The target was the peptidase metallopeptidase domain-containing protein from Lactobacillus.

Target sequence: MKRFCHFLSKLACALVVTFTIESTVAPIADNSVFSWPSQTVYAKKTAKKAKKAKKKTKKTKKTKKKNTAAIASSWHWKKPKATVYIDLNDNEELISATKDAIDAWNDTKAFTFTEAKSKKKANIVIEQVYSPNTNYAGYTTFHYYVKTGIMYSAVTRLNIYYLQNFSPYSYTYQRILNTVEHELGHAIGLKHNNGVSVMYPTGSLYPIEPVDVENVQKLYKE

Starting minibinder: MEFGVILNDNFEYSEEDVLELEMVAMVLDIVYEIVKALAEKGTPAAKAAARYLIRVVREELQKMAAEYKSEGAKQALQNLIDEFVEEGLKEVNQ

The predicted pose of the binder on its target:
């Protein structure tokens, strides 16, 4: 309402000035001086929506609520598969853990990762960082079309500060593997799970568990 | 170009903030097409107009980002701003 409406009013003013600047050399070609976006752009944009309910407040309404503002309640790839580009330099330990994590998810048959030939062709890019000023061993960011919840890109960052023993915390290979499996679970579209689950929020305690497979199956069934 | 809201799994987001971020993303899709159309004309005036529009949108969205109380929402808006500016300048610079 307030801050967004202010932005819109400022944008309207900026557009007036923009066209004044441009008019200096713009031909008076009828109303085609603008090319509006192509139809393909609109098809993608209609997919953007916010997640419906937040767990912190526990106030969700759903079901057949009035359809005036349909917002996706979850996010996932269009199909239960995605391409991955591993961008971990020559870090053989992290590359090995990442390939093992990909194999572990593929073995569930609930979701399939396929290695991409290049970074530009990948849905998911896996990178390493050295970030001693955070408390995250890894994190995943993703883009999705809000209206449909369809994901279209993701980046998983593996923090070698924790994973490779630059911190006081000791990471075994299994704990590294659990961490990569967890981040790939986010890249699939899974949220945190406070039970015995690879998606448990802290500690990288669990590998992929049966509940995680069920949750992927439910996510992609719809 | 479609600008999507970037969420980070280490933050919690209010429904209101996410809806607002999505409305910004939809507006930026429209503004980007205007920038692209101006860049495609290629005249000095059209490119100057496109650069002006990018700059003002960036400045006004940065003011909006400063009003967010949620660190996650502020970061998500900053990510939108950065993506819009980068993609817009790619079009204008050629």
């Amino acid at each position: 309402m307030k801050r967004f409406c202010h932005f819109l009013s400022k944008l309207a003013c900026a557009l007036v000035v923009t066209f004044t600047i441009e008019s200096t050399v713009a031909p008076i070609a009828d109303n085609s001086v603008f090319s509006w976006p192509s139809q393909t752009v609109y098809a993608k944009k209609t997919a953007k929506k916010a997640k419906k309910a937040k767990k912190k407040t526990k106030k969700t309404k759903k079901t057949k609520k009035k359809n005036t503002a349909a917002i996706a309640s979850s996010w996932h790839w269009k199909k239960p598969k995605a391409t991955v580009y591993i961008d971990l330099n020559d870090n053989e330990e992290l590359i090995s853990a990442t390939k093992d994590a990909i194999d572990a998810w593929n073995d569930t048959k609930a979701f399939t990762f396929t290695e991409a030939k290049s970074k530009k062709k990948a849905n998911i890019v896996i990178e390493q960082v050295y970030s001693p000023n955070t408390n995250y061993a890894g994190y995943t960011t993703f883009h999705y079309y809000v209206k449909t919840g369809i994901m279209y890109s993701a980046v998983t960052r593996l923090n070698i500060y924790y994973l490779q023993n630059f911190s006081p915390y000791s990471y075994t290979y299994q704990r590294i593997l659990n961490t990569v499996e967890h981040e790939l679970g986010h890249a699939i579209g899974l949220k945190h799970n406070n039970g015995v689950s690879v998606m448990y929020p802290t500690g990288s305690l669990y590998p992929i568990e049966p509940v995680d497979v069920e949750n992927v199956q439910k996510l992609y069934k719809e | 170009m479609e600008f999507g809201v970037i969420l980070n799994d280490n933050f919690e987001y209010s429904e209101e903030d996410v809806l607002e971020l999505e409305m910004v993303a939809m507006v930026l899709d429209i503004v980007y097409e205007i920038v692209k159309a101006l860049a495609e004309k290629g005249t000095p005036a059209a490119k100057a107009a496109a650069r002006y529009l990018i700059r003002v949108v960036r400045e006004e969205l940065q003011k909006m980002a400063a009003e967010y109380k949620s660190e996650g929402a502020k970061q998500a808006l900053q990510n939108l701003i950065d993506e819009f500016v980068e993609e817009g300048l790619k079009e204008v610079n050629q």

All structures and outcomes here came from computational prediction, and none was confirmed by experiment.

## Design 1: M26→E

M26, in the binder's first helix, only grazed target K48. The M26→E variant was scored against the parent sequence, here the starting binder, and its predicted binding was about equivalent. The glutamate brushed target V146 and formed no salt bridge, apparently trading one marginal contact for another. It was not kept.

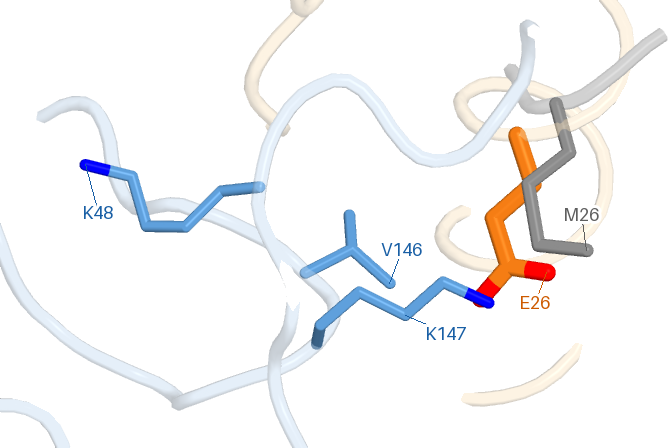
M26→E near target K48, V146 and K147, with the old side chain gray, the new one orange and target residues blue. Here and below, any dashes link polar atoms that lie close in one sampled model; some don't hold up in repeat predictions, and the text doesn't count them.

## Design 2: E2→D + I6→V + D9→T

Binder E2, in a loop, touched target Y145 and Y152, while strand residue I6 lay against target T141 and H143. Loop residue D9 hydrogen-bonded to target H186 but sat near the like charge of E183. Together, the mutations produced tighter predicted binding and became the parent sequence.

D2 and V6 made lighter contact than their predecessors. T9 hydrogen-bonded to the backbone of target T140 and rested against F142 and H186. Relieving charge repulsion while adding backbone bonds may have helped, but no mutation was tested alone.

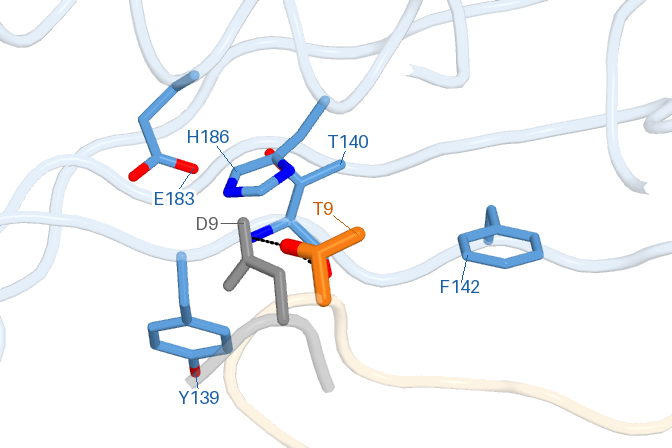
D9→T beside target T140, F142, E183 and H186.

## Design 3: E22→K

E22, in the binder's first helix, hydrogen-bonded to target Y144 and touched V146. For E22→K, binding was expected to be weaker than the parent's. Lysine kept the V146 contact but lost the hydrogen bond, and binder L7 lost its backbone bond to target F142. An acceptor for the tyrosine hydroxyl seemed useful here, so glutamate stayed.

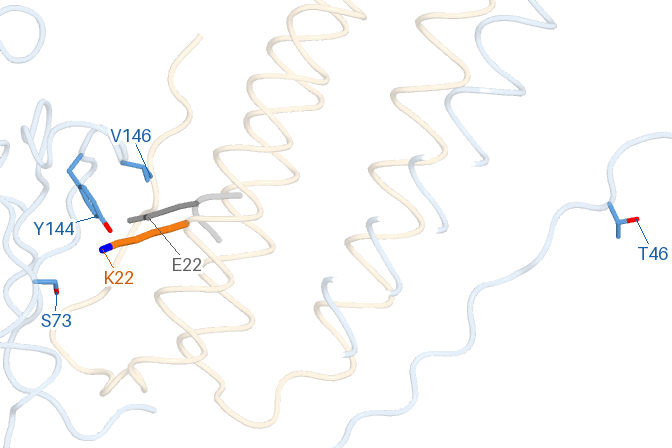
E22→K near target S73, Y144 and V146.

## Design 4: T9→K

Binder T9 bonded to the backbone of target T140 and contacted F142 and H186. When T9→K was compared with the parent sequence, its predicted binding was judged worse. Lysine retained the backbone pairing and reached the backbone of target G189, but lost threonine's additional bond and close fit to T140. The site probably suited a small, neutral hydroxyl side chain, and T9 remained.

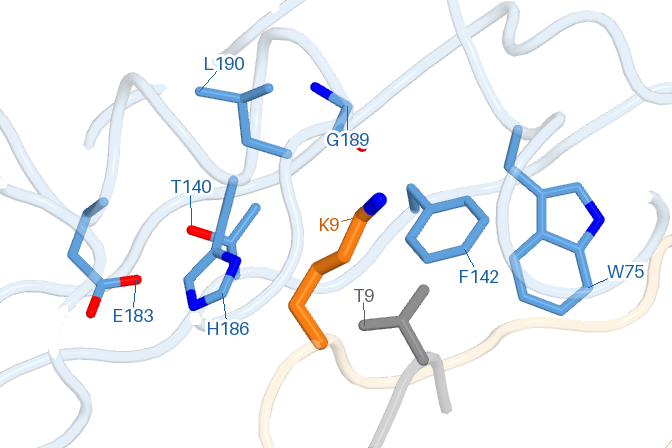
T9→K among target T140, F142, H186 and G189.

## Design 5: G4→M

G4, in the binder's strand, made only faint contact with target Y144 and Y152. G4→M gave tighter modelled binding and was carried forward. Methionine spread across target H143, Y144, Y145 and Y152. Its flexible, nonpolar side chain likely covered an aromatic surface that glycine had left bare.

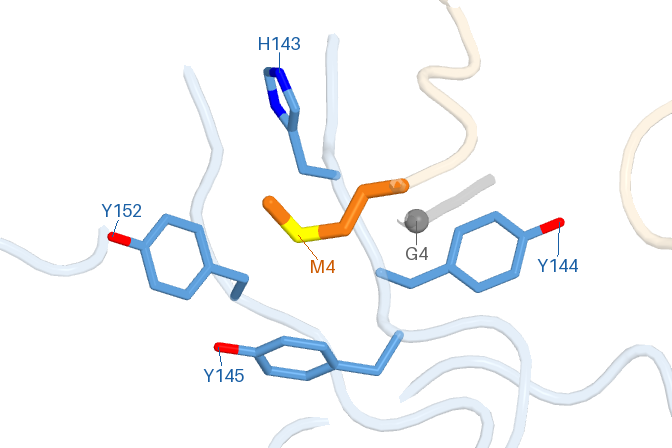
G4→M against target H143, Y144, Y145 and Y152.

## Design 6: E15→F

E15, in the binder's first helix, had no consistent target contact. The E15→F variant was expected to bind far more weakly than the parent and was dropped. Phenylalanine found no stable partner either, so the contacts did not explain the size of the loss. Replacing an acid with an aromatic ring may have been costly against such a lysine-rich target.

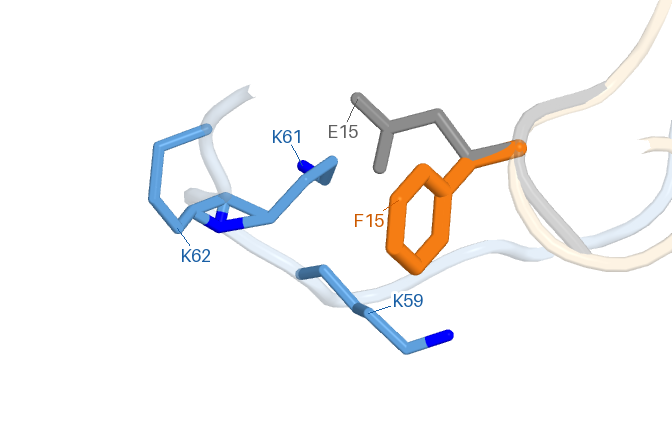
E15→F near target K59, K61 and K62, with the old binder laid onto the new pose.

## Design 7: E20→Q + Y52→R + E67→Q

E20, in the binder's first helix, formed a salt bridge with target R3 and contacted M1 and F4. In its second helix, Y52 covered target A14, V17, T18 and I21, and E67 touched R3. The combination's predicted binding was judged worse, and the parent stood.

Q20 hydrogen-bonded to R3 without the salt bridge, R52 merely skimmed I21, and Q67 still touched R3. Lost charge pairing or lost nonpolar contact could have been responsible; this design could not separate them.

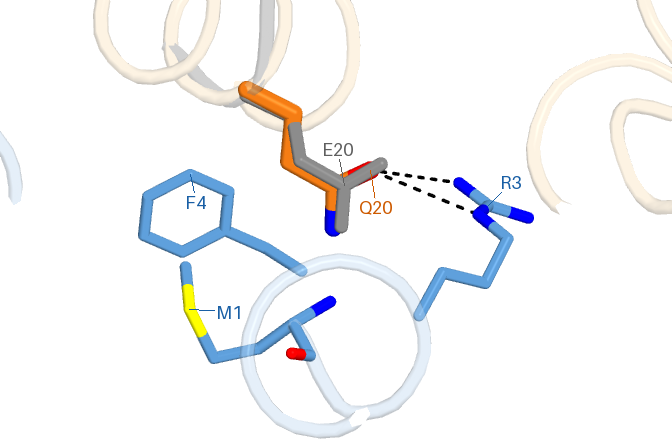
E20→Q beside target M1, R3 and F4, with the old binder laid onto the new pose.

## Design 8: L38→M

L38, in the binder's first helix, leaned on target E22. L38→M produced equivalent predicted binding and was not adopted. Methionine also reached target T18 and F19, but its greater flexibility may have offset the added contact.

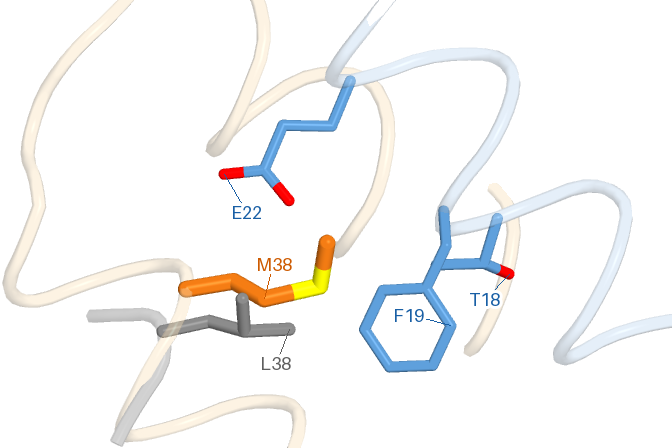
L38→M near target T18, F19 and E22.

## Design 9: Y52→M

Binder Y52 lay along the target helix at A14, V17, T18 and I21. For Y52→M, expected binding was on par with the parent's. Methionine held only V17 and T18, suggesting that some nonpolar coverage sufficed and the ring was dispensable. With no gain, tyrosine stayed.

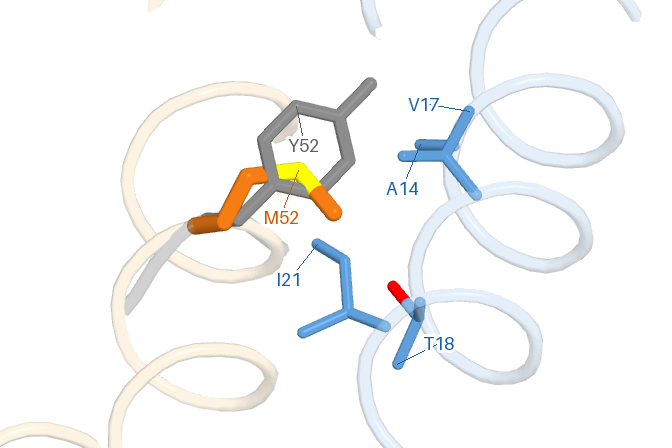
Y52→M facing target A14, V17, T18 and I21.

## Design 10: V18→A + A46→E + M64→E

V18, in the binder's first helix, lightly touched target S73, W75 and Y144. In its second helix, A46 grazed target E22, and M64 rested on R3 and F4. This variant's predicted binding was judged far worse, and it was discarded. The model could not place the binder reliably, leaving no contacts to interpret and no way to blame a particular mutation.

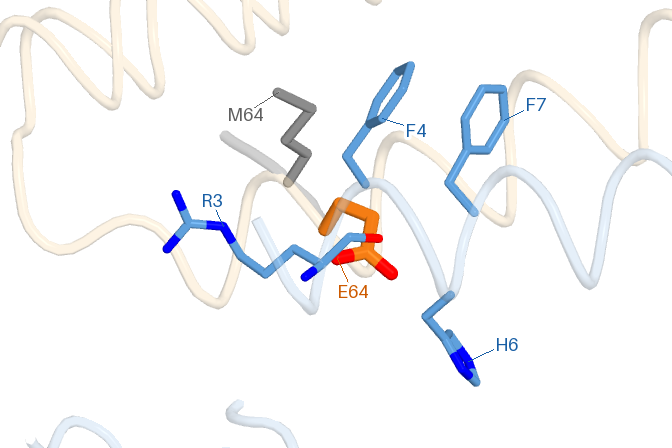
M64→E near target R3, F4 and F7.

## Design 11: N10→H

Binder loop residue N10 sat against target Y136 and Y139. N10→H led to much looser modelled binding and was rejected. Histidine kept both contacts and bonded to the backbone of target G138, but the pose shifted: binder M4 and V5 lost contact with target Y144, and M4 also left Y145. The larger ring may have pulled the binder's strand out of position.

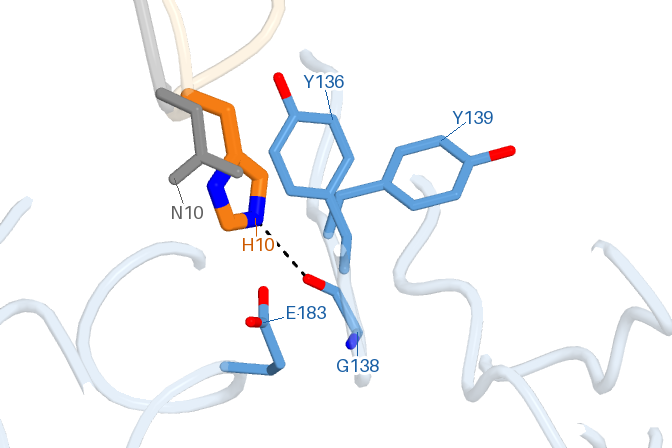
N10→H beside target Y136, G138 and Y139, with the old binder laid onto the new pose.

## Design 12: L61→K

L61, in the binder's second helix, nestled against target F7. Binding of L61→K was expected to be weaker than the parent's. Lysine made no lasting target contact, probably because its charged tip was a poor partner for the phenyl ring. Leucine was retained.

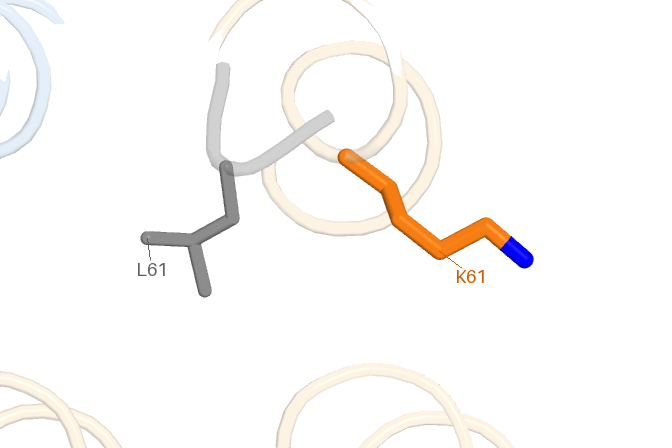
L61→K, with the old binder laid onto the new pose and no target residue close enough to draw.

## Design 13: L7→Y

Binder strand residue L7 fitted against target W75, F142 and Y144 and paired with the F142 backbone. Against the parent sequence, L7→Y was predicted to bind far worse. Tyrosine preserved the pairing but lost W75, and binder E22 no longer rested against target Y144. The aromatic cluster likely had room for leucine but not a rigid, polar-tipped ring, so L7 stayed.

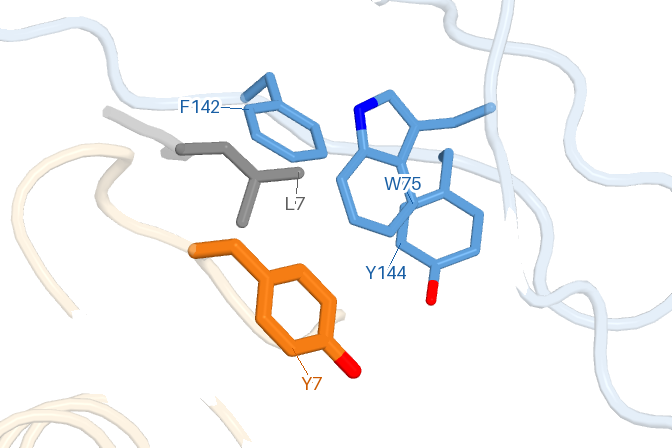
L7→Y among target W75, F142 and Y144.

## Design 14: V56→I

V56, in the binder's second helix, touched target A14. V56→I left predicted binding about the same and was set aside. Isoleucine still met only A14, so its extra carbon apparently found nothing more to cover.

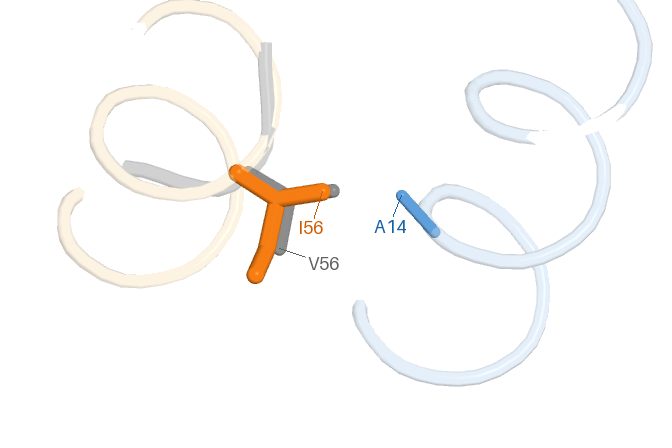
V56→I opposite target A14.

## Design 15: N79→S

N79, in the binder's third helix, made no regular contact with the target. N79→S was expected to bind more strongly than the parent sequence and replaced it. Serine also stayed clear of the target. Elsewhere, binder N10 gained a backbone hydrogen bond to target Y136, and binder E12 bonded to target H192. Any benefit was presumably indirect, with no mechanism evident from the contacts.

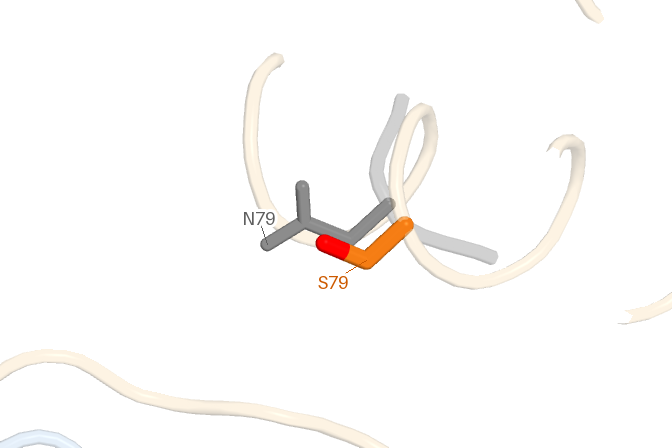
N79→S, with no target residue close enough to draw.

## Design 16: A37→V

A37, in the binder's first helix, had no persistent target partner. The predicted binding of A37→V was judged equivalent to the parent's. Valine gained no partner either, probably sitting too far out for its added bulk to matter. Alanine remained.

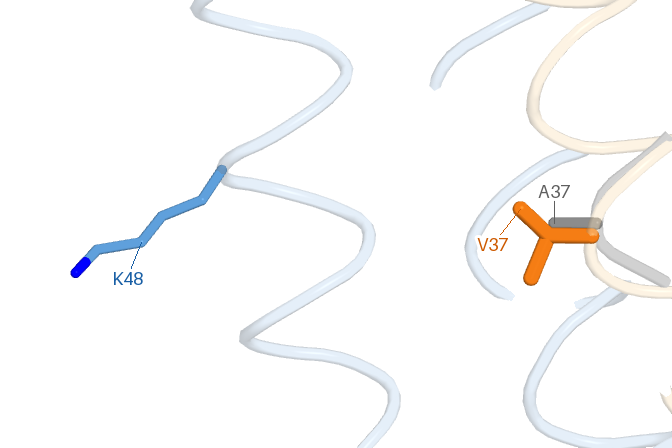
A37→V near target K48.

## Design 17: M64→N

Binder M64 lay across target R3, F4 and F7. M64→N yielded comparable modelled binding and was not carried forward. Asparagine gave up the phenylalanines but stayed against R3 and hydrogen-bonded to its backbone, which may have compensated.

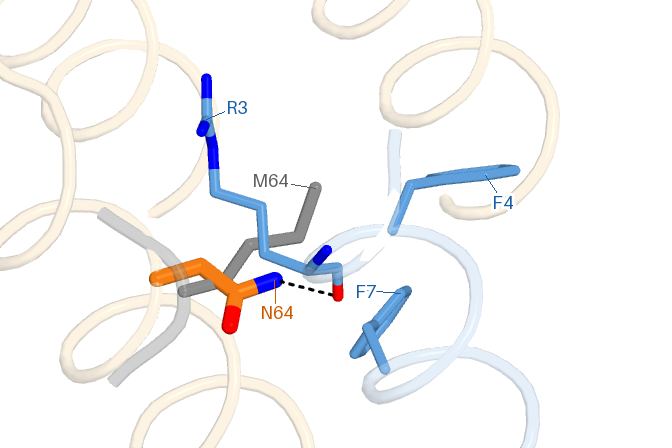
M64→N beside target R3, F4 and F7.

## Design 18: M26→D

Binder M26 now rested against target V146. For M26→D, binding was expected to be stronger than the parent's, and the mutation was kept. Aspartate contacted target V41 and formed a salt bridge with K45. Elsewhere, binder E15 paired with target K191, and binder E22 hydrogen-bonded to target S73. The shorter acid may have been better placed than the glutamate of design 1, although the parent had also changed since then.

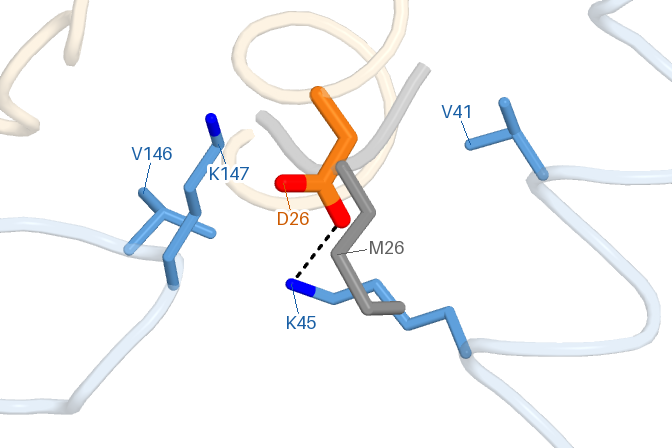
M26→D among target V41, K45, V146 and K147.

## What the predictions favored

Design 18 was the best overall, with a confidently modelled interface and far better predicted binding than the start. It carried E2→D + G4→M + I6→V + D9→T + M26→D + N79→S.

Final sequence: MDFMVVLNTNFEYSEEDVLELEMVADVLDIVYEIVKALAEKGTPAAKAAARYLIRVVREELQKMAAEYKSEGAKQALQSLIDEFVEEGLKEVNQ

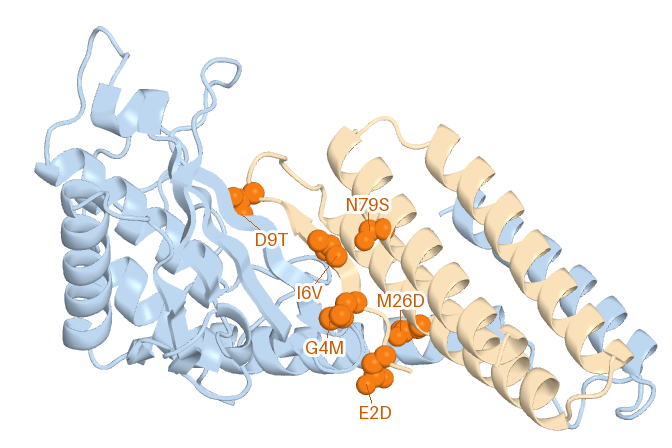
The final complex, with the target pale blue, the binder pale orange and side chains that differ from the start as orange spheres.

The predictions favored a binder strand paired with the target's strand, through backbone bonds from V5, L7 and T9 to target Y144, F142 and T140. Its side chains did best when sized to the surrounding aromatics: methionine at binder position 4, leucine at 7, a small neutral hydroxyl at 9 and asparagine at 10.

The binder's helices met the target's N-terminal helix through nonpolar residues, including V24, V27, V57 and L61 around target F4 and F7. Binder positions 38, 52, 56 and 64 tolerated substitution without predicted gain. Acids completed the modelled interface: binder D17 and E20 paired with target R3, E15 with K191, D26 with K45 and D29 with K147, while binder E22 hydrogen-bonded to S73 and Y144.

The predictions argued against lysine at binder positions 9, 22 and 61, and most strongly against introducing rings at 7, 10 and 15.